A loop serine, offering both its hydroxyl and its backbone for hydrogen bonding, marks this site on Protein yippee-like 1. The binder is an antibody Fv. Nothing here is measured: structures and effects on binding are all computed.

Target: MVKMTKSKTFQAYLPHCHRTYSCIHCRAHLANHDELISKSFQGSQGRAYLFNSVVNVGCGPAEERVLLTGLHAVADIYCENCKTTLGWKYEHAFESSQKYKEGKFIIELAHMIKDNGW

Starting Fv: VH: EVQLVQSGAEVKKPGSSVKVSCKASGGSFRRSRISWVRQAPGQGLEWMGAILPLFDVTNYAQKFQGRVTITADESTSTAYMELSSLRSEDTAVYYCARSEISDDPIEYWGQGTLVTVSS VL: NFMLTQPHSVSESPGKTVTISCTRSSGSITDNDVQWYQQRPGSAPTTVIYEDDERPSGVPDRFSGSIDSSSNSASLTISGLKTEDEADYYCQSDVSDTIYMIFGGGTKLTVL

Folding the sequences together gives this model.
């Protein structure tokens, strides 16, 4: 019986009627399109999206990095289900003009696929 | 059906402030990016800043940092841009522009508000 | 940040085709979607192209957008020119990792 493997307790589900982004490797739900703040971000593998909130995402340790927009503390994020790298979370922005990013999530397009509701 | 209606033209003295309103209808105001863009006589378009009301996110062009404040009132679907310490070079038409990142990426523009700064 | 450079003016006869260029000074033109706005004299801008090559409803198919990675540029092409197309045209992109918008300097199209 494979029912136990499909009912993983770590996976959150987004409503089917919402336009959903899912992990490209395991199809775990990652974000609701309605939570998208900006399509104008960049990661190491191309375009990235900034989200207000995500699901099924784990965070690594926060590390200080000097980005093009200044010094930030960021934590790499990964799919909680399959552990593939997704992007990063902004933990702290040292420049006041960048504080709007704090608590927000970057997922690179290379790591996600459009799933439900499209 | 998206419409943006701005407040009327204003004449201001140097050193004063102006607050321009931009009332949106159609679409989802709270999921919008509302940008403010100005155009001096005979010149091009200059981005001043933007607000995303749902996320309480604002950002301003460096040139206007400290002089511009952009706010939004979701209950009236109205965005505001306030520019302080006015100078003659601030004479321009001020536009609001709106897009919905999640639903309608097309930028829709208000009719513009002429602000004249003269002594 | 980067600059978007457009020719100051272009002119062409009714019925002909014109192309307006928009060259990005640093980073790749493909990093961010390009929009094109038309501004007729005395009027607010209106969107004629979004997401590089998409047309809003009501914009004629004689307006088209394209991207050329090798020259790091976007282009607005208007075929079958009409006198009503006489306007200023602006390209625009977002700045990566921000919510900033950058506009090109604008191009005055004269239809002779």
């Amino acid at each position: 019986m494979v029912k136990m493997t499909k009912s993983k307790t770590f996976q959150a589900y987004l409503p089917h009627c919402h336009r959903t982004y899912s992990c490209i490797h395991c199809r775990a739900h990652l974000a609701n399109h309605d939570e998208l703040i900006s399509k104008s971000f960049q990661g190491s593998q191309g375009r990235a999206y900034l989200f207000n909130s995500v699901v099924n995402v784990g965070c690594g340790p926060a590390e200080e990095r000097v980005l093009l927009t200044g010094l930030h503390a960021v934590a790499d994020i990964y799919c909680e289900n399959c552990k593939t790298t997704l992007g990063w979370k902004y933990e702290h922005a040292f420049e006041s003009s960048q504080k709007y990013k704090e608590g927000k999530f970057i997922i690179e397009l290379a790591h996600m696929i459009k799933d439900n509701g499209w | 059906e998206v419409q943006l209606v701005q407040s009327g033209a204003e004449v201001k003295k140097p050193g004063s402030s102006v607050k321009v309103s931009c009332k949106a209808s159609g679409g989802s105001f709270r999921r919008s990016r509302i940008s403010w863009v100005r155009q001096a006589p005979g010149q091009g378009l200059e981005w001043m800043g933007a607000i995303l009301p749902l996320f309480d996110v604002t950002n301003y062009a460096q040139k206007f940092q400290g002089r511009v404040t952009i706010t939004a009132d979701e209950s009236t679907s109205t965005a505001y841009m306030e520019l302080s310490s006015l100078r003659s070079e601030d004479t321009a038409v001020y536009y609001c522009a709106r897009s919905e990142i999640s639903d309608d990426p097309i930028e829709y523009w208000g009719q513009g508000t002429l602000v004249t700064v003269s002594s | 940040n980067f600059m978007l450079t457009q020719p100051h003016s272009v002119s062409e006869s009714p019925g002909k085709t014109v192309t307006i260029s928009c060259t990005r000074s640093s980073g790749s033109i493909t990093d961010n979607d390009v929009q094109w706005y038309q501004q007729r004299p005395g009027s607010a801008p209106t969107t004629v192209i979004y997401e590089d090559d998409e047309r809003p409803s009501g914009v004629p198919d004689r307006f088209s957008g394209s991207i050329d990675s090798s020259s790091n540029s976007a282009s607005l092409t208007i075929s079958g020119l009409k006198t009503e197309d006489e306007a200023d045209y602006y390209c625009q992109s977002d700045v990566s990792d921000t919510i900033y918008m950058i506009f090109g300097g604008g191009t005055k199209l004269t239809v002779l």

Numbering is sequential along each chain, and residues without a heavy-chain or light-chain label belong to the target. Initially, light-chain D94 and D97 hold that serine, S40, while heavy-chain F55 lies against E35, L36, I37 and N52.

Heavy-chain L52I with S102Y is predicted to bind worse than the starting design. The isoleucine only grazes I37, where leucine packed. The tyrosine leaves H33 for D34, L36 and I37, and heavy-chain D103 loses its salt bridge to R19, suggesting that the bulky ring disturbs its neighbors.

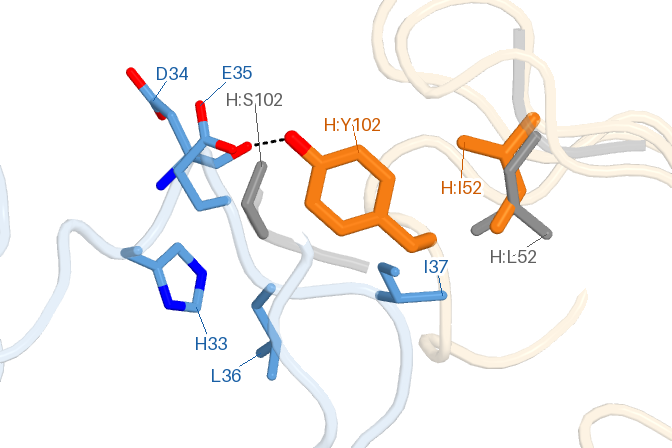
Heavy-chain S102Y and L52I, old side chains gray and new orange, are shown by target residues H33 to I37 in blue, with the old binder overlaid on the new pose. These views use one predicted model apiece and draw its polar contacts as dashes; a bond that most other predictions lack is treated as absent in the text.

Heavy-chain D103E with light-chain D94N is predicted to be neutral. The longer acid escapes the like charge of D34 and pairs with K39 instead of R19, while the asparagine keeps the S40 bond. Gains and losses elsewhere may cancel, and the parent sequence stays.

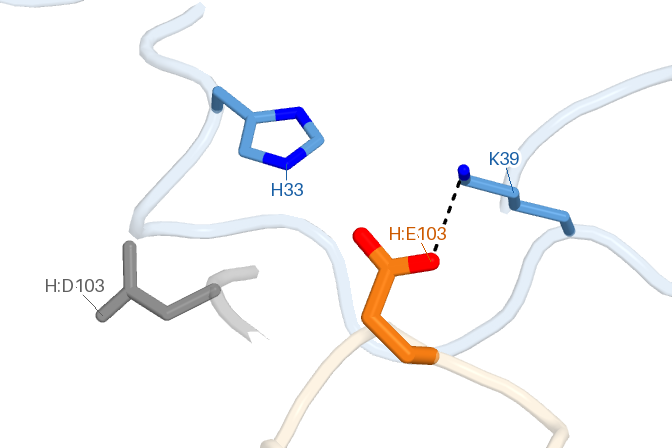
Heavy-chain D103E is overlaid near H33 and K39.

With heavy-chain I101E and D103E, predicted affinity rises. The pose shifts: heavy-chain E101 gives up packing against I37, and heavy-chain E103 leaves R19 and D34 to hydrogen-bond with H33 and rest against L36 and K39. Since heavy-chain D103E brings no gain in its previous pairing, the benefit may depend on its new partner. This becomes the parent sequence.

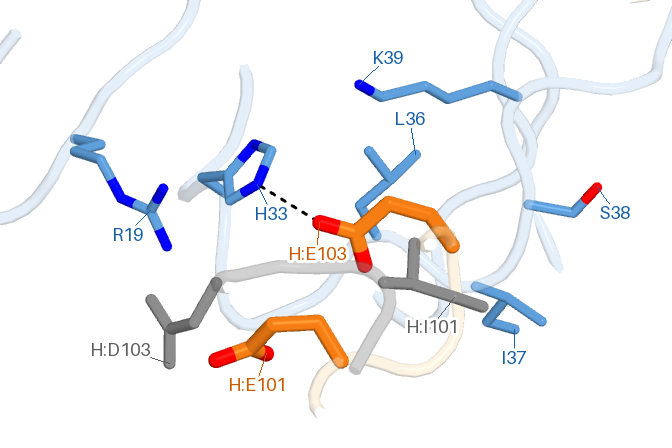
Heavy-chain I101E and D103E are overlaid among R19, H33, L36 and K39.

Heavy-chain L52I with light-chain N32Q scores above the parent sequence. The heavy-chain residue only brushes I37 either way. Where asparagine scarcely reached S40, glutamine hydrogen-bonds to both its backbone and side chain, so the extra methylene is the likelier source of the gain. Both changes carry forward.

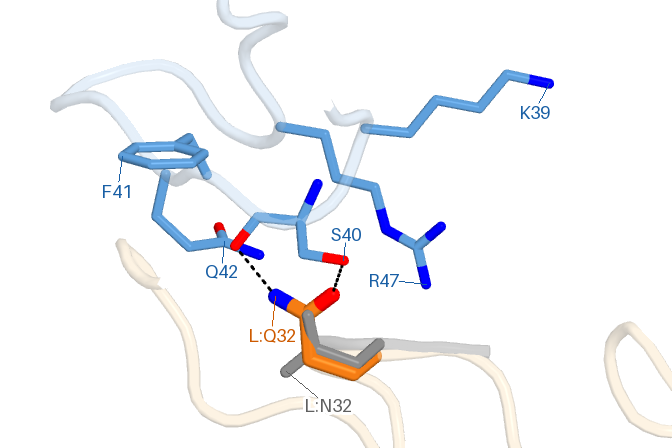
Light-chain N32Q appears beside S40, Q42 and R47.

Light-chain D94N and I99M leave predicted affinity about level. The S40 hydrogen bond survives, though packing there fades, and methionine loses isoleucine's backbone bond and packing with Y100. Those contacts appear dispensable, but neither change is kept.

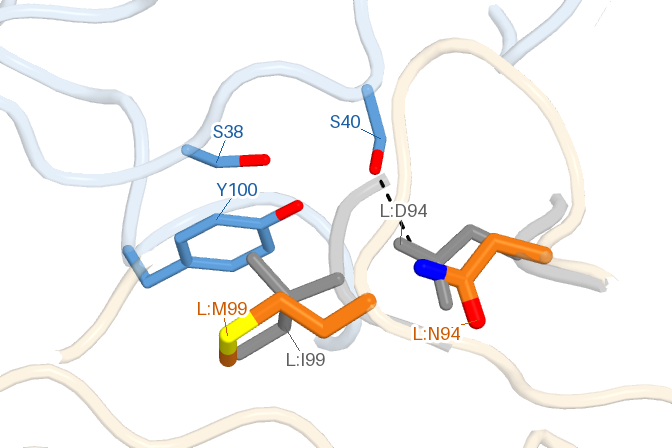
Light-chain I99M and D94N are drawn with S38, S40 and Y100.

Heavy-chain I52V and E103V with light-chain D97V and Y100L are strongly disfavored by the calculation. The pose moves, and the heavy-chain bond to H33 disappears. Light-chain V97 retains none of the aspartate's contacts with S40, F41, Q42 and K101. Losing that network is a plausible cause, although four changes share the result.

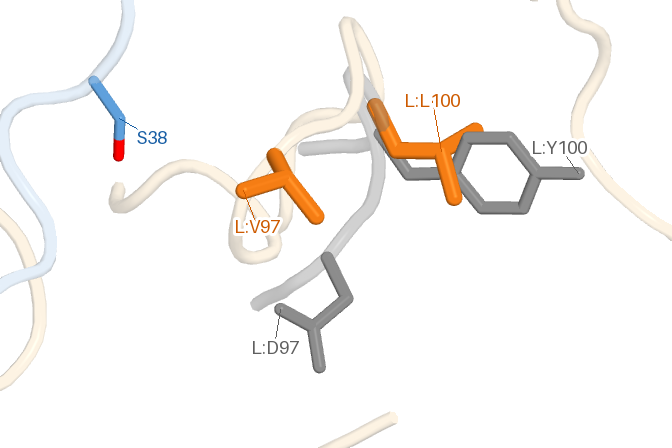
Light-chain D97V and Y100L are overlaid near S38.

Heavy-chain F55W and V57T with light-chain D97K and I99P score far below the parent sequence. No reliable pose emerges, so new contacts cannot be read. Tryptophan may crowd the patch around I37, lysine reverses a charge near K101, and proline constrains a backbone that bonded to Y100.

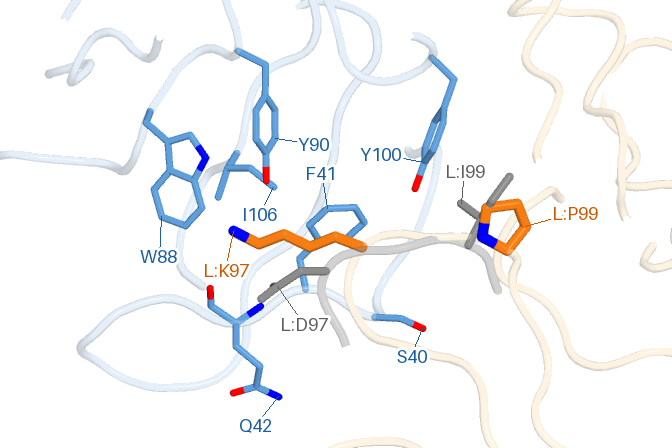
Light-chain D97K and I99P are placed on the earlier pose near S40, F41, Q42 and Y100.

Light-chain Q32T and D94N make little predicted difference and are not adopted. Threonine still touches S40 but loses both of glutamine's hydrogen bonds, while asparagine preserves the aspartate's contacts. A new backbone bond from heavy-chain F55 to K104 may compensate.

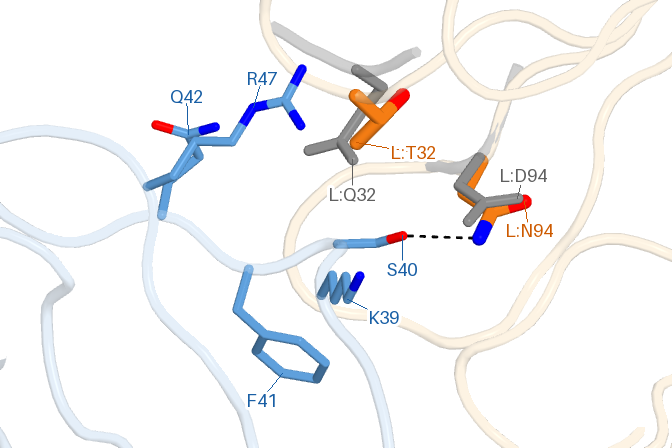
Light-chain Q32T and D94N are shown with K39 to Q42 and R47.

With heavy-chain F55N and light-chain D94Q, predicted affinity falls sharply. Asparagine hydrogen-bonds to N52 but abandons the ring's packing against E35, L36 and I37, and glutamine loses the S40 bond. A small amide probably covers this partly nonpolar patch poorly, though either change could be responsible.

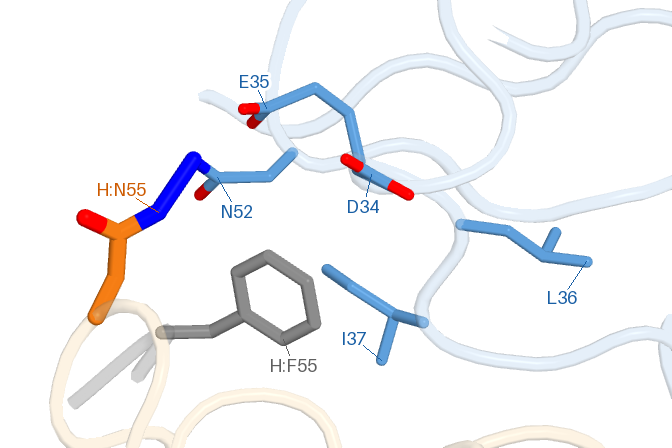
Heavy-chain F55N appears with E35, L36, I37 and N52.

Light-chain D31L and D97S score alongside the parent sequence, which stays. Leucine keeps the backbone bond to R47 but not that to Q42. Serine reproduces every contact of light-chain D97, suggesting that backbone placement and a small polar side chain matter more there than charge.

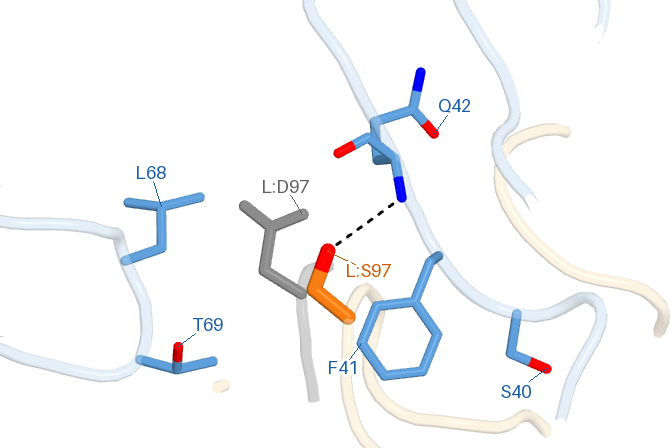
Light-chain D97S is drawn beside S40, F41 and Q42.

Heavy-chain F55V and E103F are together predicted to be neutral and are not kept. Valine retains only the packing against N52, while the new phenylalanine trades the H33 hydrogen bond for packing across H33, L36, S38 and K39. Surface buried by one may offset surface exposed by the other.

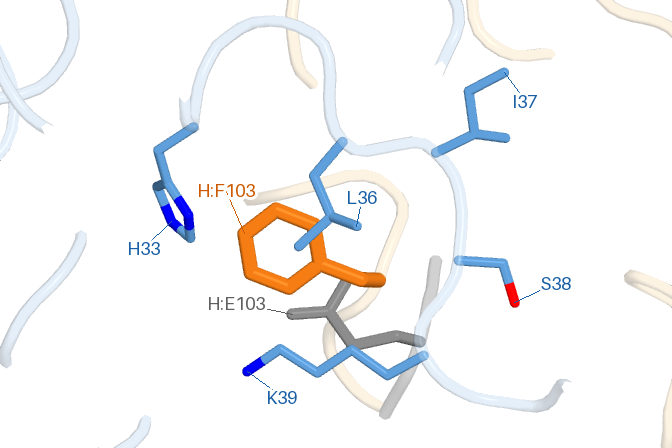
Heavy-chain E103F is shown among H33, L36, S38 and K39.

Heavy-chain S102I and E103F with light-chain D33L and D94N are predicted to bind far worse. Isoleucine lacks serine's hydrogen bonds to the L36 and I37 backbone, and leucine forfeits the R47 salt bridge. The other two changes have appeared in neutral variants, which casts suspicion on these polar losses.

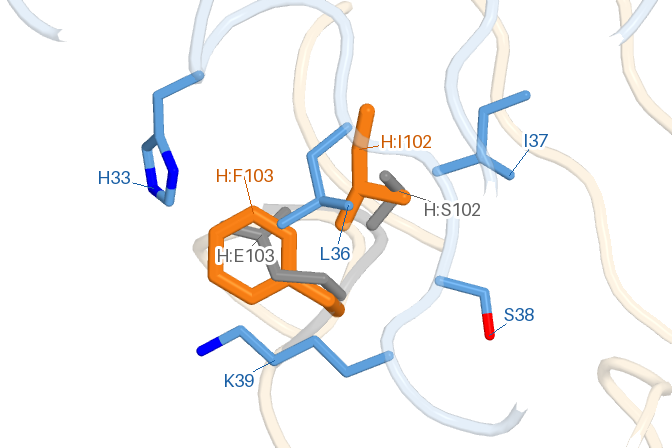
Heavy-chain E103F and S102I appear with H33 and L36 to K39.

Heavy-chain I52L, L54E and E103R with light-chain Q32N are predicted to be strongly deleterious. Arginine still bonds to H33 but brings positive charge close to R19, and the shorter light-chain amide loses its S40 bonds. The other two positions had only marginal contact, so repulsion and lost reach seem the likelier causes.

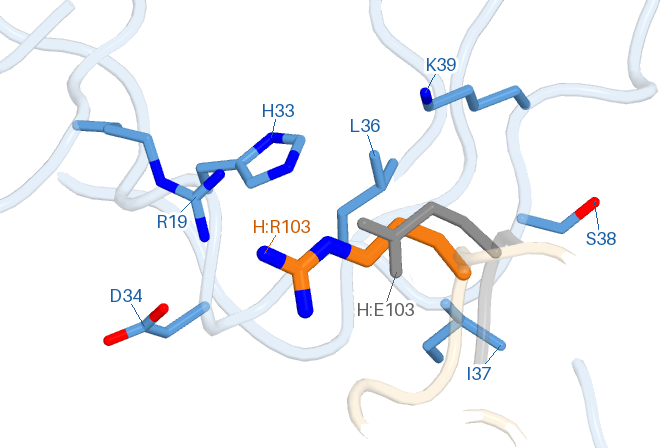
Heavy-chain E103R is drawn near R19, H33 and L36.

Heavy-chain L54E and P105H with light-chain D52N and Y100I are favored by the calculation. Their own contacts do not explain it: the glutamate sits near the like charge of E35, and the others make no lasting contact. The effect may be indirect, as heavy-chain R33 gains a bond to the I37 backbone, heavy-chain F55 gains one to K104, and heavy-chain S102 switches from the L36 and I37 backbone to that of H33. All four enter the parent sequence.

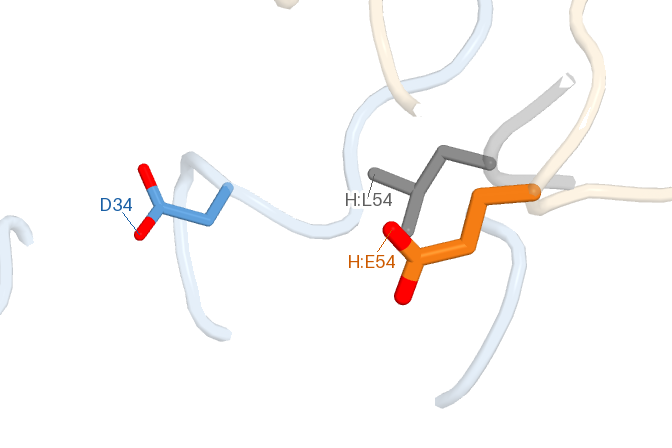
Heavy-chain L54E is shown beside D34.

Heavy-chain R33S with light-chain D97V scores far below this parent sequence. The variant has no dependable pose. It replaces both the arginine bonded to I37 and the aspartate spanning S40 to Q42, and either loss could unseat the binder.

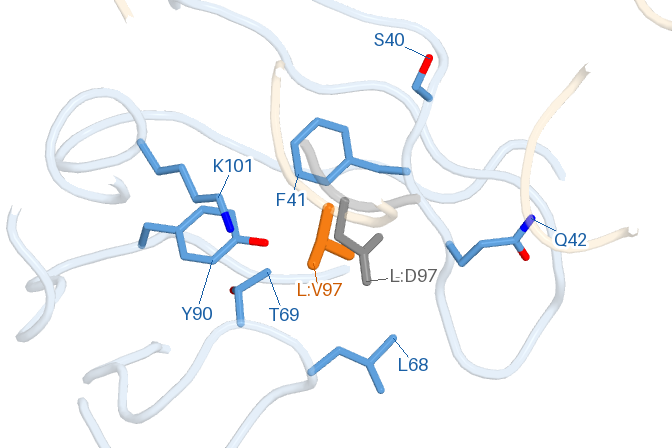
Light-chain D97V appears with S40, F41, Q42 and K101.

With light-chain D94N and D97E, predicted affinity falls steeply. Asparagine keeps its S40 bond. Glutamate reaches L68 but loses the bond to the Q42 backbone, and heavy-chain S102 lets go of H33. Given the earlier tolerance of light-chain D94N, the longer acid is the likelier problem.

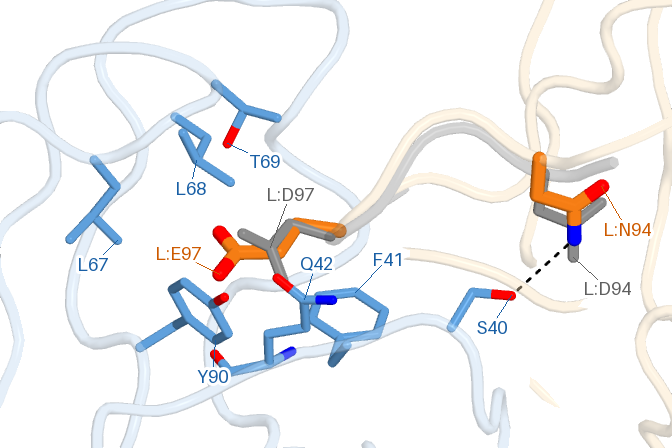
Light-chain D97E and D94N are drawn with S40, F41, Q42 and L68.

The best design carries heavy-chain L52I, L54E, I101E, D103E and P105H with light-chain N32Q, D52N and Y100I, and is predicted to bind far better than the start.

Final Fv: VH: EVQLVQSGAEVKKPGSSVKVSCKASGGSFRRSRISWVRQAPGQGLEWMGAIIPEFDVTNYAQKFQGRVTITADESTSTAYMELSSLRSEDTAVYYCARSEESEDHIEYWGQGTLVTVSS VL: NFMLTQPHSVSESPGKTVTISCTRSSGSITDQDVQWYQQRPGSAPTTVIYENDERPSGVPDRFSGSIDSSSNSASLTISGLKTEDEADYYCQSDVSDTIIMIFGGGTKLTVL

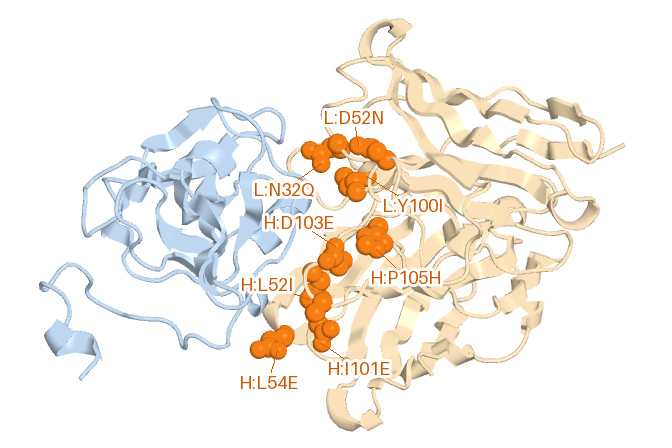
The final complex shows the target in pale blue, the binder in pale orange and side chains that differ from the start as orange spheres.

The predictions favor a closely fitted polar grip on S40 to Q42, although no variant isolates a single change. Light-chain position 97 suits a short polar residue, aspartate or serine, and light-chain position 94 takes aspartate or asparagine. Glutamine at light-chain position 32 reaches S40, with threonine tolerated, and light-chain D33 supplies an acid for R47.

Along H33 to K39, the predictions favor keeping heavy-chain R33 and S102 as partners for the target's backbone, with heavy-chain D104 bonding to S38 and K39. Heavy-chain position 103 suits glutamate and heavy-chain position 55 phenylalanine, though phenylalanine at the former with valine at the latter scores similarly. The changes to avoid, each seen only in disfavored combinations, are valine, lysine or glutamate at light-chain position 97, bulk at heavy-chain position 102, asparagine or tryptophan at heavy-chain position 55, and a positive charge facing R19.